# Side-chain substitutions in a minibinder against ribosomal protein uL23

The target was uL23, a protein of the large ribosomal subunit. Its binding site combined helix, strand and loop residues, with nonpolar side chains lying among charged ones.

Target sequence: MPTTYTVIRRPLITERALTVKETENTLVFEVAGKATKTEVKQAVEALFKVKVSTVRTANYAGKERRRGRFVGYRPDWKKAYVRLAPGEKMPEYVNSL

Starting binder, 63 residues with two helices at the interface: HLSKKERRMLRILITLYKFFKLLVKALVKEYIENGLSEEEFIEDLSEIIRDYKESVREVIENQ

In silico complex, binder last:
């Protein structure tokens, strides 16, 4: 079973996410609703080759359709705040932010 | 001269593109090295493409 996409879905790029990146050395992701903190840590470490010190998550209900999306239900998901260990280099994808 | 909203949209789209490449690369590696079946590979790739297409649409429509 593939492990990376089953856990980490996409980066979140909100003003709050940018703030925690700069002030708390923390990346923010949308992750699968059933992903555990340990699974998120392992997936991030494998994907970016970094060490993770702390993972915090918040659960979000999968709302039905957004108006721009017509009909459909989104599954439940989690917002994951992933703090990198001291001294770790930020992943390359953040350089475009 | 790009507006503030256009610069933000561009940054988000570029970031999504970079992340999409990372996920596809990881999936290709699982197919080649870790015994992911052809059917599983095609299904997972299709899901990634669908989700990121929807994400791109959301970014464009919310500007």
């Amino acid at each position: 079973m593939p492990t990376t996409y089953t856990v980490i879905r996409r980066p979140l790029i909100t003003e709050r996410a940018l703030t925690v990146k700069e002030t708390e050395n923390t990346l923010v992701f949308e992750v699968a609703g059933k992903a555990t903190k340990t699974e998120v840590k392992q997936a991030v470490e494998a994907l970016f080759k970094v060490k993770v010190s702390t993972v915090r998550t918040a659960n979000y209900a999968g709302k039905e359709r957004r108006r721009g999306r017509f009909v459909g239900y989104r599954p439940d998901w989690k917002k994951a705040y992933v703090r990198l260990a001291p001294g770790e280099k930020m992943p390359e994808y953040v350089n475009s932010l | 001269h790009l507006s503030k909203k256009e610069r933000r949209m561009l940054r988000i789209l570029i970031t999504l593109y970079k992340f999409f490449k990372l996920l596809v690369k990881a999936l290709v590696k699982e197919y080649i090295e870790n015994g992911l079946s052809e059917e599983e590979f095609i299904e997972d790739l299709s899901e990634i493409i669908r989700d990121y297409k929807e994400s791109v649409r959301e970014v464009i429509e919310n500007q």

All structures and binding outcomes described here were computational predictions, and none was measured. A script chose the substitutions, and each variant was built from and compared with the incumbent, the best design up to that point. Substitutions were carried forward only when a variant replaced the incumbent.

## 1. Arg8Glu, Ile14Arg and Leu23Lys

Arg8Glu, Ile14Arg and Leu23Lys, all in binder helix 1, left predicted binding about the same. Lys23 kept leucine's packing against target Tyr5 and added hydrogen bonds to the target backbone at Tyr5, Ile8 and Arg9. However, Arg14 only grazed target Ser96, where isoleucine had packed, and Glu8 lost arginine's faint contacts. Gains and losses may have cancelled, and the starting design remained the incumbent.

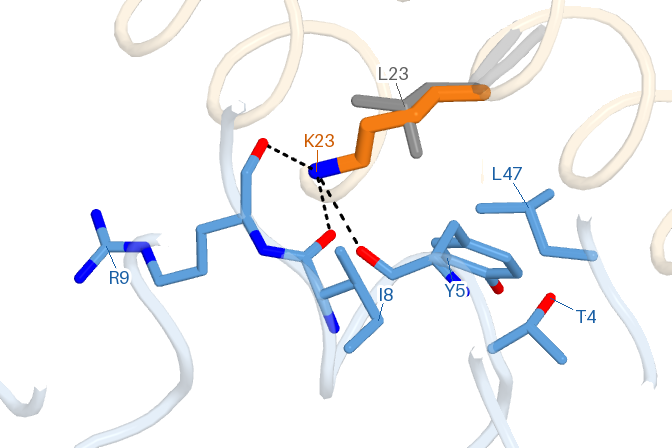
Leu23Lys near target Tyr5, Ile8 and Arg9, with the old side chain gray, the new one orange and target residues blue. In every panel, a dashed line is a polar contact in that particular model; the text counts only contacts that most of the models share.

## 2. Thr15Leu, Leu22Gly and Leu23Met

The helix 1 combination Thr15Leu, Leu22Gly and Leu23Met was about as likely to bind, by the model, and was not kept. Leu15 added target Pro11 to threonine's packing partners, and Met23 reached target Leu47 as well as Tyr5. Gly22, lacking a side chain, gave up target Phe48, perhaps offsetting the extra nonpolar contact.

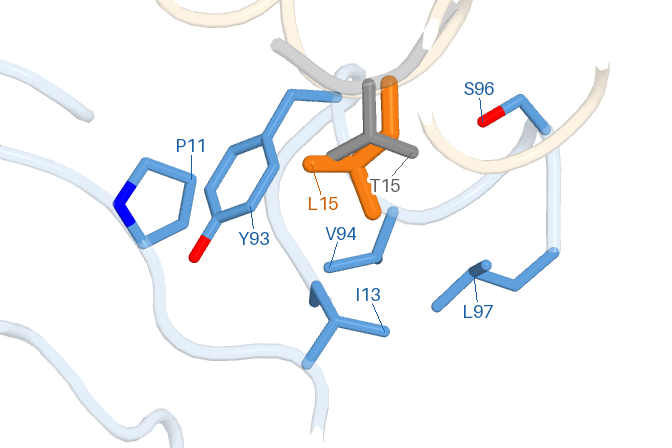
Thr15Leu among target Pro11, Ile13, Tyr93, Ser96 and Leu97.

## 3. Glu54Gln

Glu54Gln, in helix 2, made no appreciable difference to predicted binding. Neither the acid nor its neutral amide held a lasting contact with the target, which probably explains why removing the charge mattered so little. The incumbent stood.

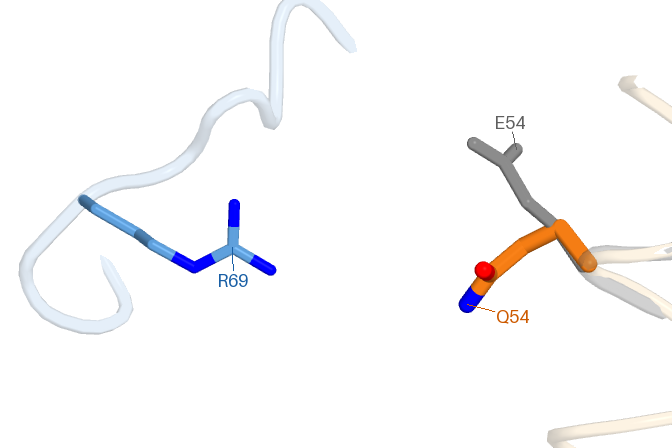
Glu54Gln shown with target Arg69.

## 4. Leu23His

With Leu23His alone, predicted binding was essentially unchanged, and leucine was retained. The imidazole ring preserved packing against target Tyr5, reached Leu47 and hydrogen-bonded to the target backbone at Tyr5 and Ile8. Polar groups must shed water to form such bonds, a cost that may have absorbed the benefit for both histidine and the earlier lysine.

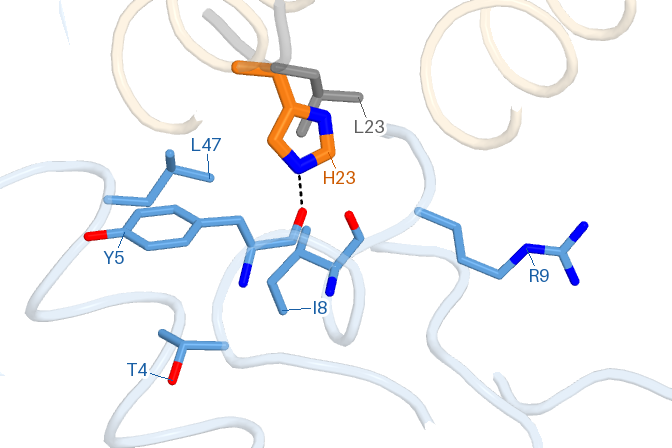
Leu23His beside target Tyr5, Ile8 and Leu47.

## 5. Thr15Tyr, Leu27Val and Tyr52Gln

Thr15Tyr and Leu27Val in helix 1, with Tyr52Gln in helix 2, gave a poorer predicted binder that was set aside. Tyr15 spread onto target Pro11 and Val94 but lacked threonine's hydrogen bond to target Ser96. Gln52 lost both tyrosine's bond to the target Arg9 backbone and its packing against Arg10, while Val27 merely brushed target Tyr5. Crowding at position 15 or the losses at 52 could have been responsible.

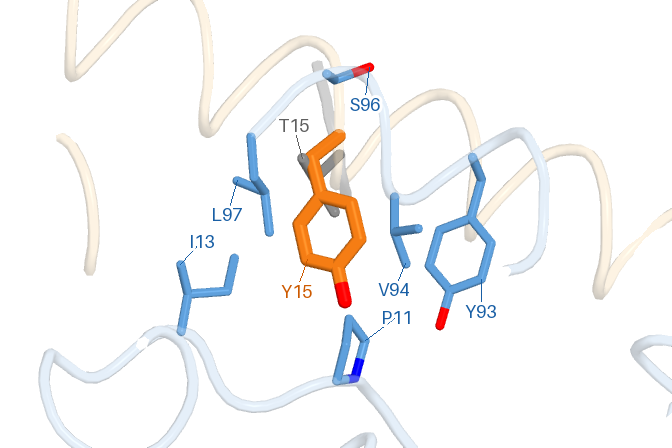
Thr15Tyr with target Pro11, Ile13, Tyr93, Val94 and Ser96.

## 6. Phe19Asp and Ile48Arg

Phe19Asp in helix 1 and Ile48Arg in helix 2 were together predicted to diminish binding greatly. In the incumbent, which was retained, Phe19 nestled among target Ile8, Arg10, Pro11, Phe29, Phe48 and Tyr93, and binder Ile48 lay against target Tyr5. The variant could not be placed reliably, so its contacts were unknown. Burying a carboxylate in that largely nonpolar pocket would probably be costly.

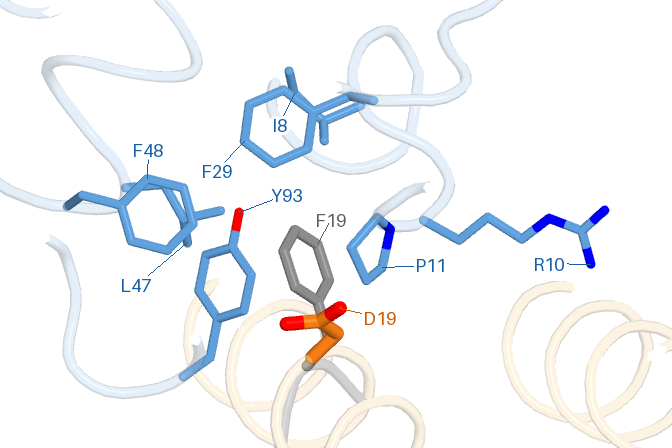
Phe19Asp laid onto the earlier design's pose, among target Ile8, Pro11, Phe29, Phe48 and Tyr93.

## 7. Phe19Gln and Glu47Ser

Predicted binding was far weaker with Phe19Gln and Glu47Ser, and both were discarded. Gln19 retained only target Arg10 and Pro11, losing Ile8 and the pocket's aromatic residues. On helix 2, Ser47 lost glutamate's salt bridge to target Arg9 and its packing against Tyr5. The underfilled pocket was a plausible main cause, although the two effects were not separated.

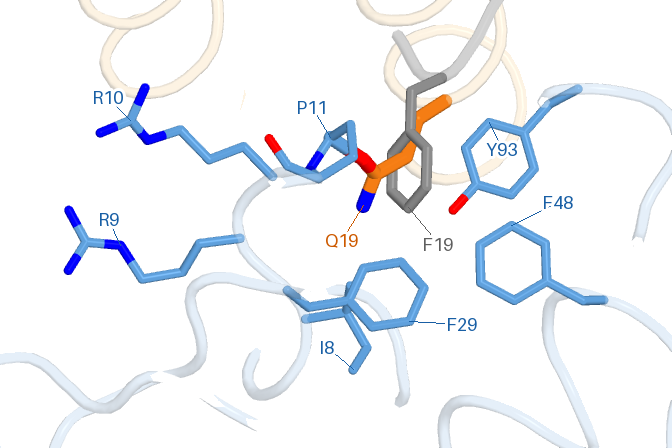
Phe19Gln with target Arg10, Pro11, Phe29, Phe48 and Tyr93.

## 8. Phe19Ile, Leu23Thr and Glu61Ser

The variant carrying Phe19Ile, Leu23Thr and Glu61Ser was much less likely to bind, by the model, and was dropped. No dependable bound arrangement emerged. Glu61, in helix 2, had made no stable contact, so the cause more likely lay in the pocket or beside target Tyr5. Isoleucine is nonpolar, but its branched shape may have been a poor replacement for a flat ring.

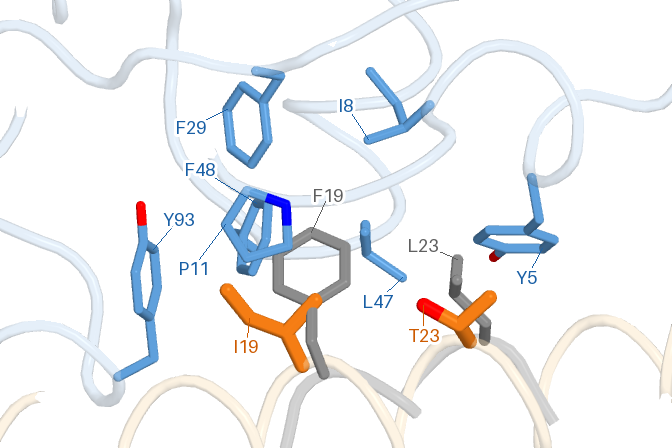
Phe19Ile and Leu23Thr with target Tyr5, Ile8, Phe29, Phe48 and Tyr93.

## 9. Lys18Arg, Glu54Tyr and Arg57Tyr

Lys18Arg in helix 1, with Glu54Tyr and Arg57Tyr in helix 2, produced a comparable predicted binder. Arg18 exchanged lysine's salt bridge to target Glu92 for a hydrogen bond to target Ser96. Tyr57 gained packing against target Arg69, and Tyr54 skimmed target Arg67. These peripheral changes apparently balanced out, and the incumbent stayed.

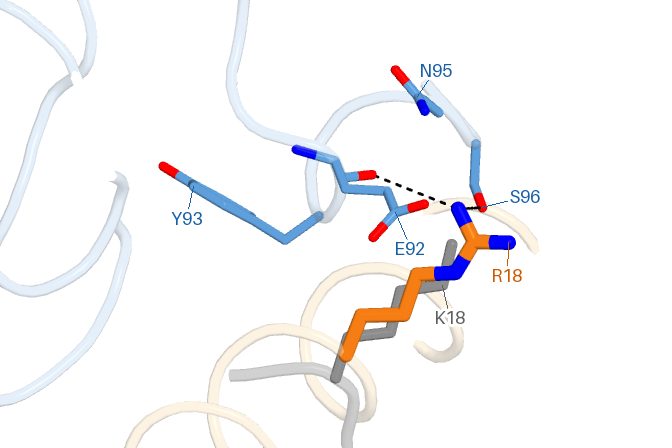
Lys18Arg near target Glu92, Tyr93 and Ser96.

## 10. Thr15Ala

Thr15Ala was predicted to boost binding, and this variant became the incumbent. Alanine still packed against target Tyr93 and Leu97, although threonine's contact with target Ile13 and hydrogen bond to Ser96 disappeared. Meanwhile, binder Arg11 gained a backbone hydrogen bond to target Ser96, and binder Leu22 reached target Leu47. A small, helix-favoring side chain may have let helix 1 settle more comfortably against the target.

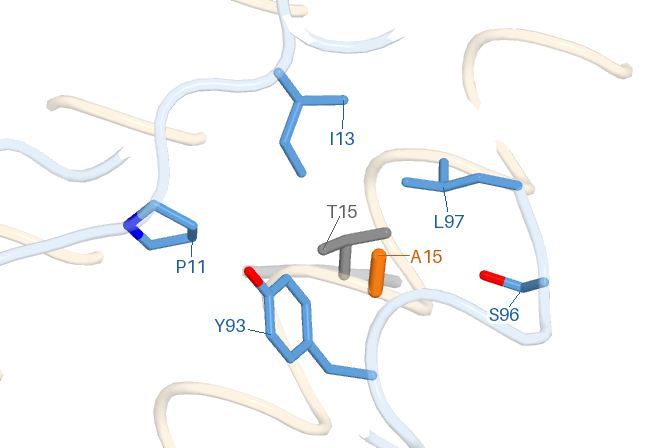
Thr15Ala facing target Ile13, Tyr93, Ser96 and Leu97.

## 11. Ile12Val and Ala15Leu

Ile12Val and Ala15Leu, both in helix 1, made a far poorer predicted binder and were rejected. Val12 kept isoleucine's contact with target Ile13, and Leu15 added target Pro11 and Ile13 to alanine's partners. Yet binder Arg11 lost its bond to target Ser96, and binder Leu16 and Lys18 lost some packing. The larger side chain seemed to gain contacts at its neighbors' expense.

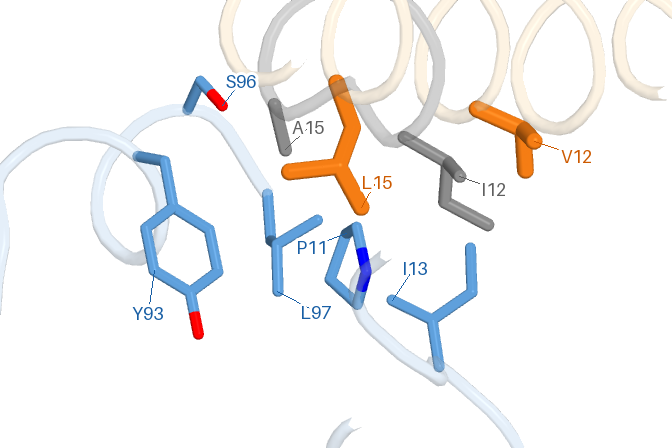
Ala15Leu and Ile12Val with target Pro11, Ile13, Tyr93 and Leu97.

## 12. Ala15Tyr

Ala15Tyr by itself made predicted binding much weaker, so alanine stayed. The ring reached target Pro11, Ile13 and Val94, but binder Arg11 again lost its bond to target Ser96, and binder Lys18 left target Glu92. This single substitution tied the penalty to position 15, where bulk probably disturbed the seating of the helix.

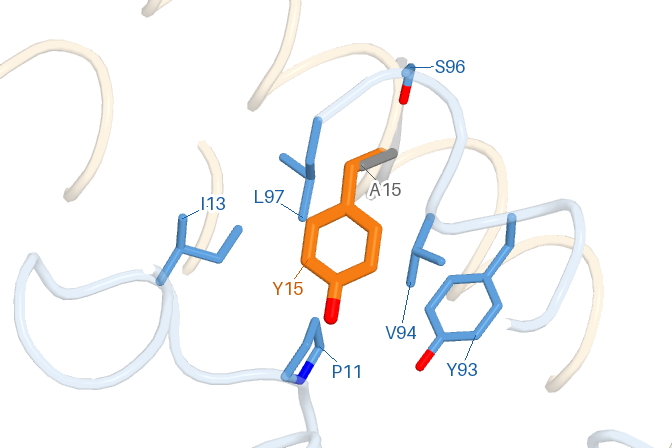
Ala15Tyr among target Pro11, Ile13, Tyr93, Val94 and Leu97.

## 13. Leu23Met, Glu30Asp and Glu38Asp

With Leu23Met, Glu30Asp and Glu38Asp, the design was more likely to bind, by the model, and all three were carried forward. In helix 1, Asp30 packed against and hydrogen-bonded to target Tyr5, whereas glutamate had made no lasting contact. Binder Leu27 also joined that ring, and Met23 stayed on it while losing target Leu47. Position 38, in helix 2, remained out of contact. Fuller enclosure of target Tyr5 may explain the gain, but no substitution was tested alone.

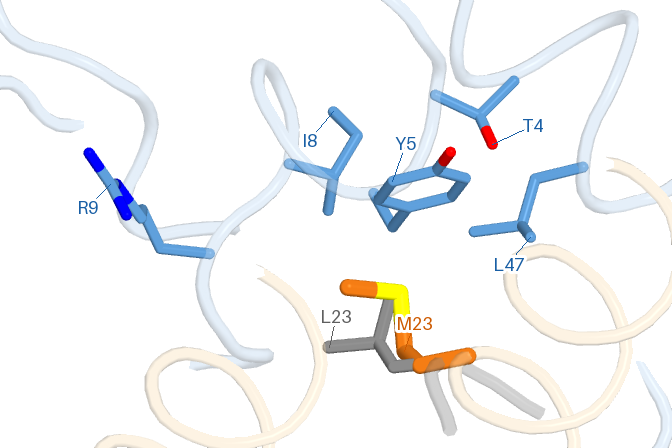
Leu23Met near target Thr4, Tyr5 and Leu47.

## 14. Arg11Tyr, Ala15Tyr and Ala26Leu

The helix 1 substitutions Arg11Tyr, Ala15Tyr and Ala26Leu were predicted to diminish binding sharply and were not kept. Leu26 packed more fully against target Thr4 and Tyr5, while Tyr11 reached target Leu97 but lost the backbone bond to Ser96. Tyr15 again spread widely, and binder Phe19 lost target Phe48. Tyrosine at 15 had been damaging alone, so it could account for much of this result.

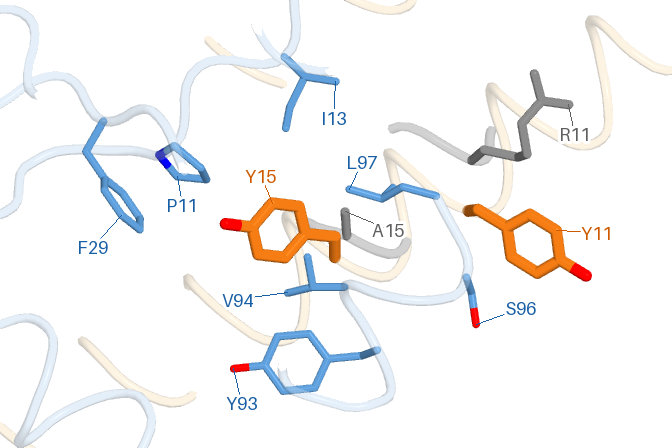
Ala15Tyr and Arg11Tyr with target Pro11, Ile13, Tyr93, Ser96 and Leu97.

## 15. Arg8Lys, Ala15Val and Phe19Trp

Combining Arg8Lys, Ala15Val and Phe19Trp gave far weaker predicted binding, leaving the incumbent in place. Lys8 preserved a salt bridge to target Glu15, and Val15 added target Ile13. Trp19 kept phenylalanine's partners, reached target Leu47 and bonded to the target Arg9 backbone. However, binder Leu16 lost target Pro11 and Ile13, suggesting that enlargement at 15, 19 or both had overfilled the interface.

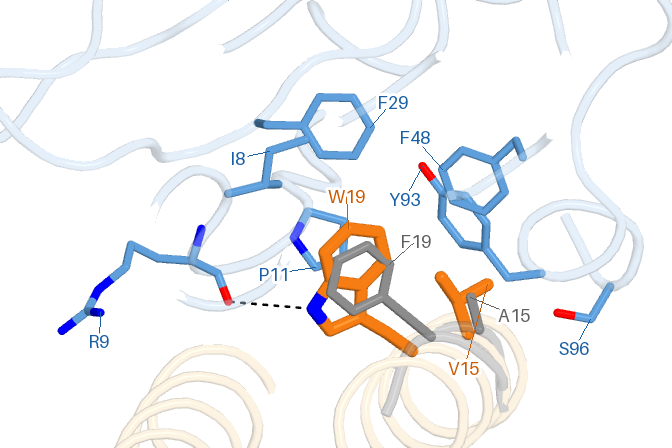
Phe19Trp and Ala15Val with target Arg9, Pro11, Phe29, Phe48 and Tyr93.

## 16. Leu27Tyr and Ser55Trp

Leu27Tyr and Ser55Trp yielded a much poorer predicted binder, which was discarded. Tyr27 lay against target Tyr5 as leucine had, but binder Asp44 lost contact with that ring. On helix 2, Trp55 replaced serine's hydrogen bond to target Arg10 with packing against Arg9 and Arg10. The lost bond and added bulk may have contributed, though the contacts did not fully explain so large a decline.

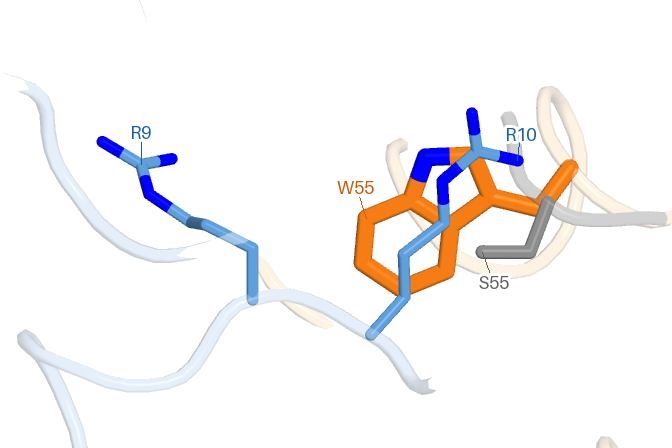
Ser55Trp beside target Arg9 and Arg10.

## 17. Leu22Val and Asp51Asn

Predicted binding was stronger with Leu22Val in helix 1 and Asp51Asn in helix 2, and this variant took over as incumbent. Val22 packed against target Leu47 and Phe48, and Asn51 against target Arg9 and Arg10, just as their predecessors had. One side chain became smaller and the other neutral, but the unchanged contacts offered no explanation for the gain.

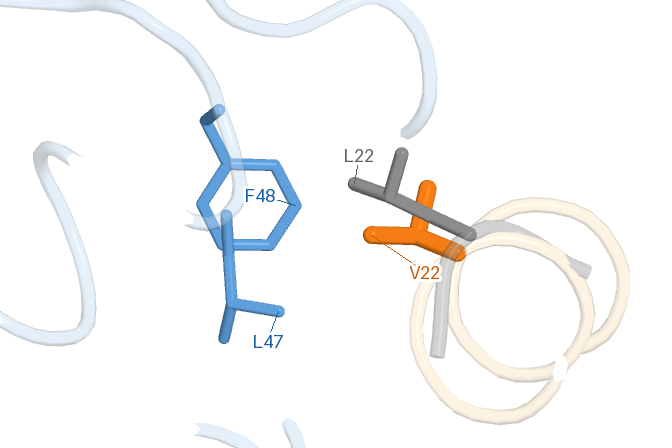
Leu22Val against target Leu47 and Phe48.

## 18. Ala15Leu, Asp30Tyr and Asp44Leu

Ala15Leu, Asp30Tyr and Asp44Leu left the design less likely to bind, by the model, and were rejected. Leu15 again touched more of the target than alanine had. Tyr30 reached target Met1 but lost the hydrogen bond to Tyr5, and Leu44, on helix 2, moved from target Tyr5 to Pro2. Bulk at 15 and a looser hold on target Tyr5 were both plausible causes.

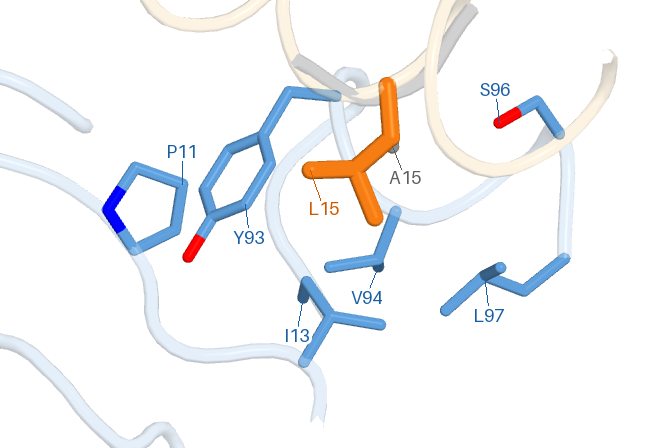
Ala15Leu among target Pro11, Ile13, Tyr93, Val94 and Leu97.

## 19. Glu47Asp and Lys53Ile

Glu47Asp and Lys53Ile, both in helix 2, had little effect on predicted binding and were not adopted. The shorter aspartate lost the salt bridge to target Arg9, while position 53 made no persistent contact in either form. That salt bridge therefore seemed dispensable, supporting the view that variant 7 had suffered mainly from losing binder Phe19.

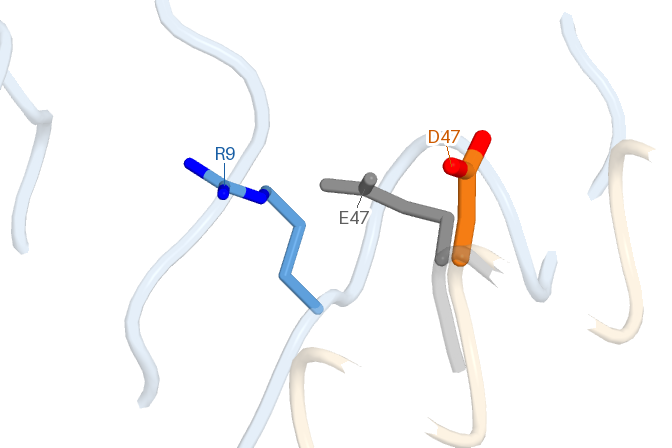
Glu47Asp shown with target Arg9.

## The resulting design and what uL23 asks of a binder

Variant 17 was the best overall and a far better predicted binder than the start, with a confidently modelled interface. It carried Thr15Ala, Leu22Val, Leu23Met, Glu30Asp, Glu38Asp and Asp51Asn.

Final sequence: HLSKKERRMLRILIALYKFFKVMVKALVKDYIENGLSDEEFIEDLSEIIRNYKESVREVIENQ

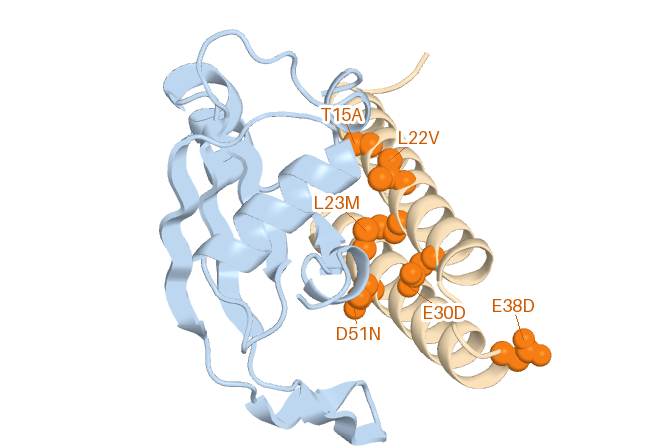
The whole final complex, with the target pale blue, the binder pale orange and side chains that differ from the start as orange spheres.

The predictions favored a closely fitted helix 1, with phenylalanine at binder position 19 filling the pocket lined by target Ile8, Pro11, Phe29, Phe48 and Tyr93. Every variant with a charged, polar, branched or larger replacement fared far worse, although each carried other substitutions. One turn away, position 15 did best as alanine against target Tyr93 and Leu97. Nonpolar side chains at binder positions 12, 16 and 22 completed this core.

Around target Tyr5, the favored arrangement combined packing from binder Met23, Leu27, Asp44 and Ile48 with a hydrogen bond from Asp30, and position 23 also tolerated polar residues. Helix 2 met target Arg9 and Arg10 with the polar side chains of Asn51, Ser55 and Glu58, while binder positions 53, 54 and 57 appeared permissive. The predictions argued against enlarging position 15 or replacing Phe19 and, less directly, against large aromatics at 27 and 55. Extra contacts from a bigger side chain often came with lost contacts nearby and weaker predicted binding.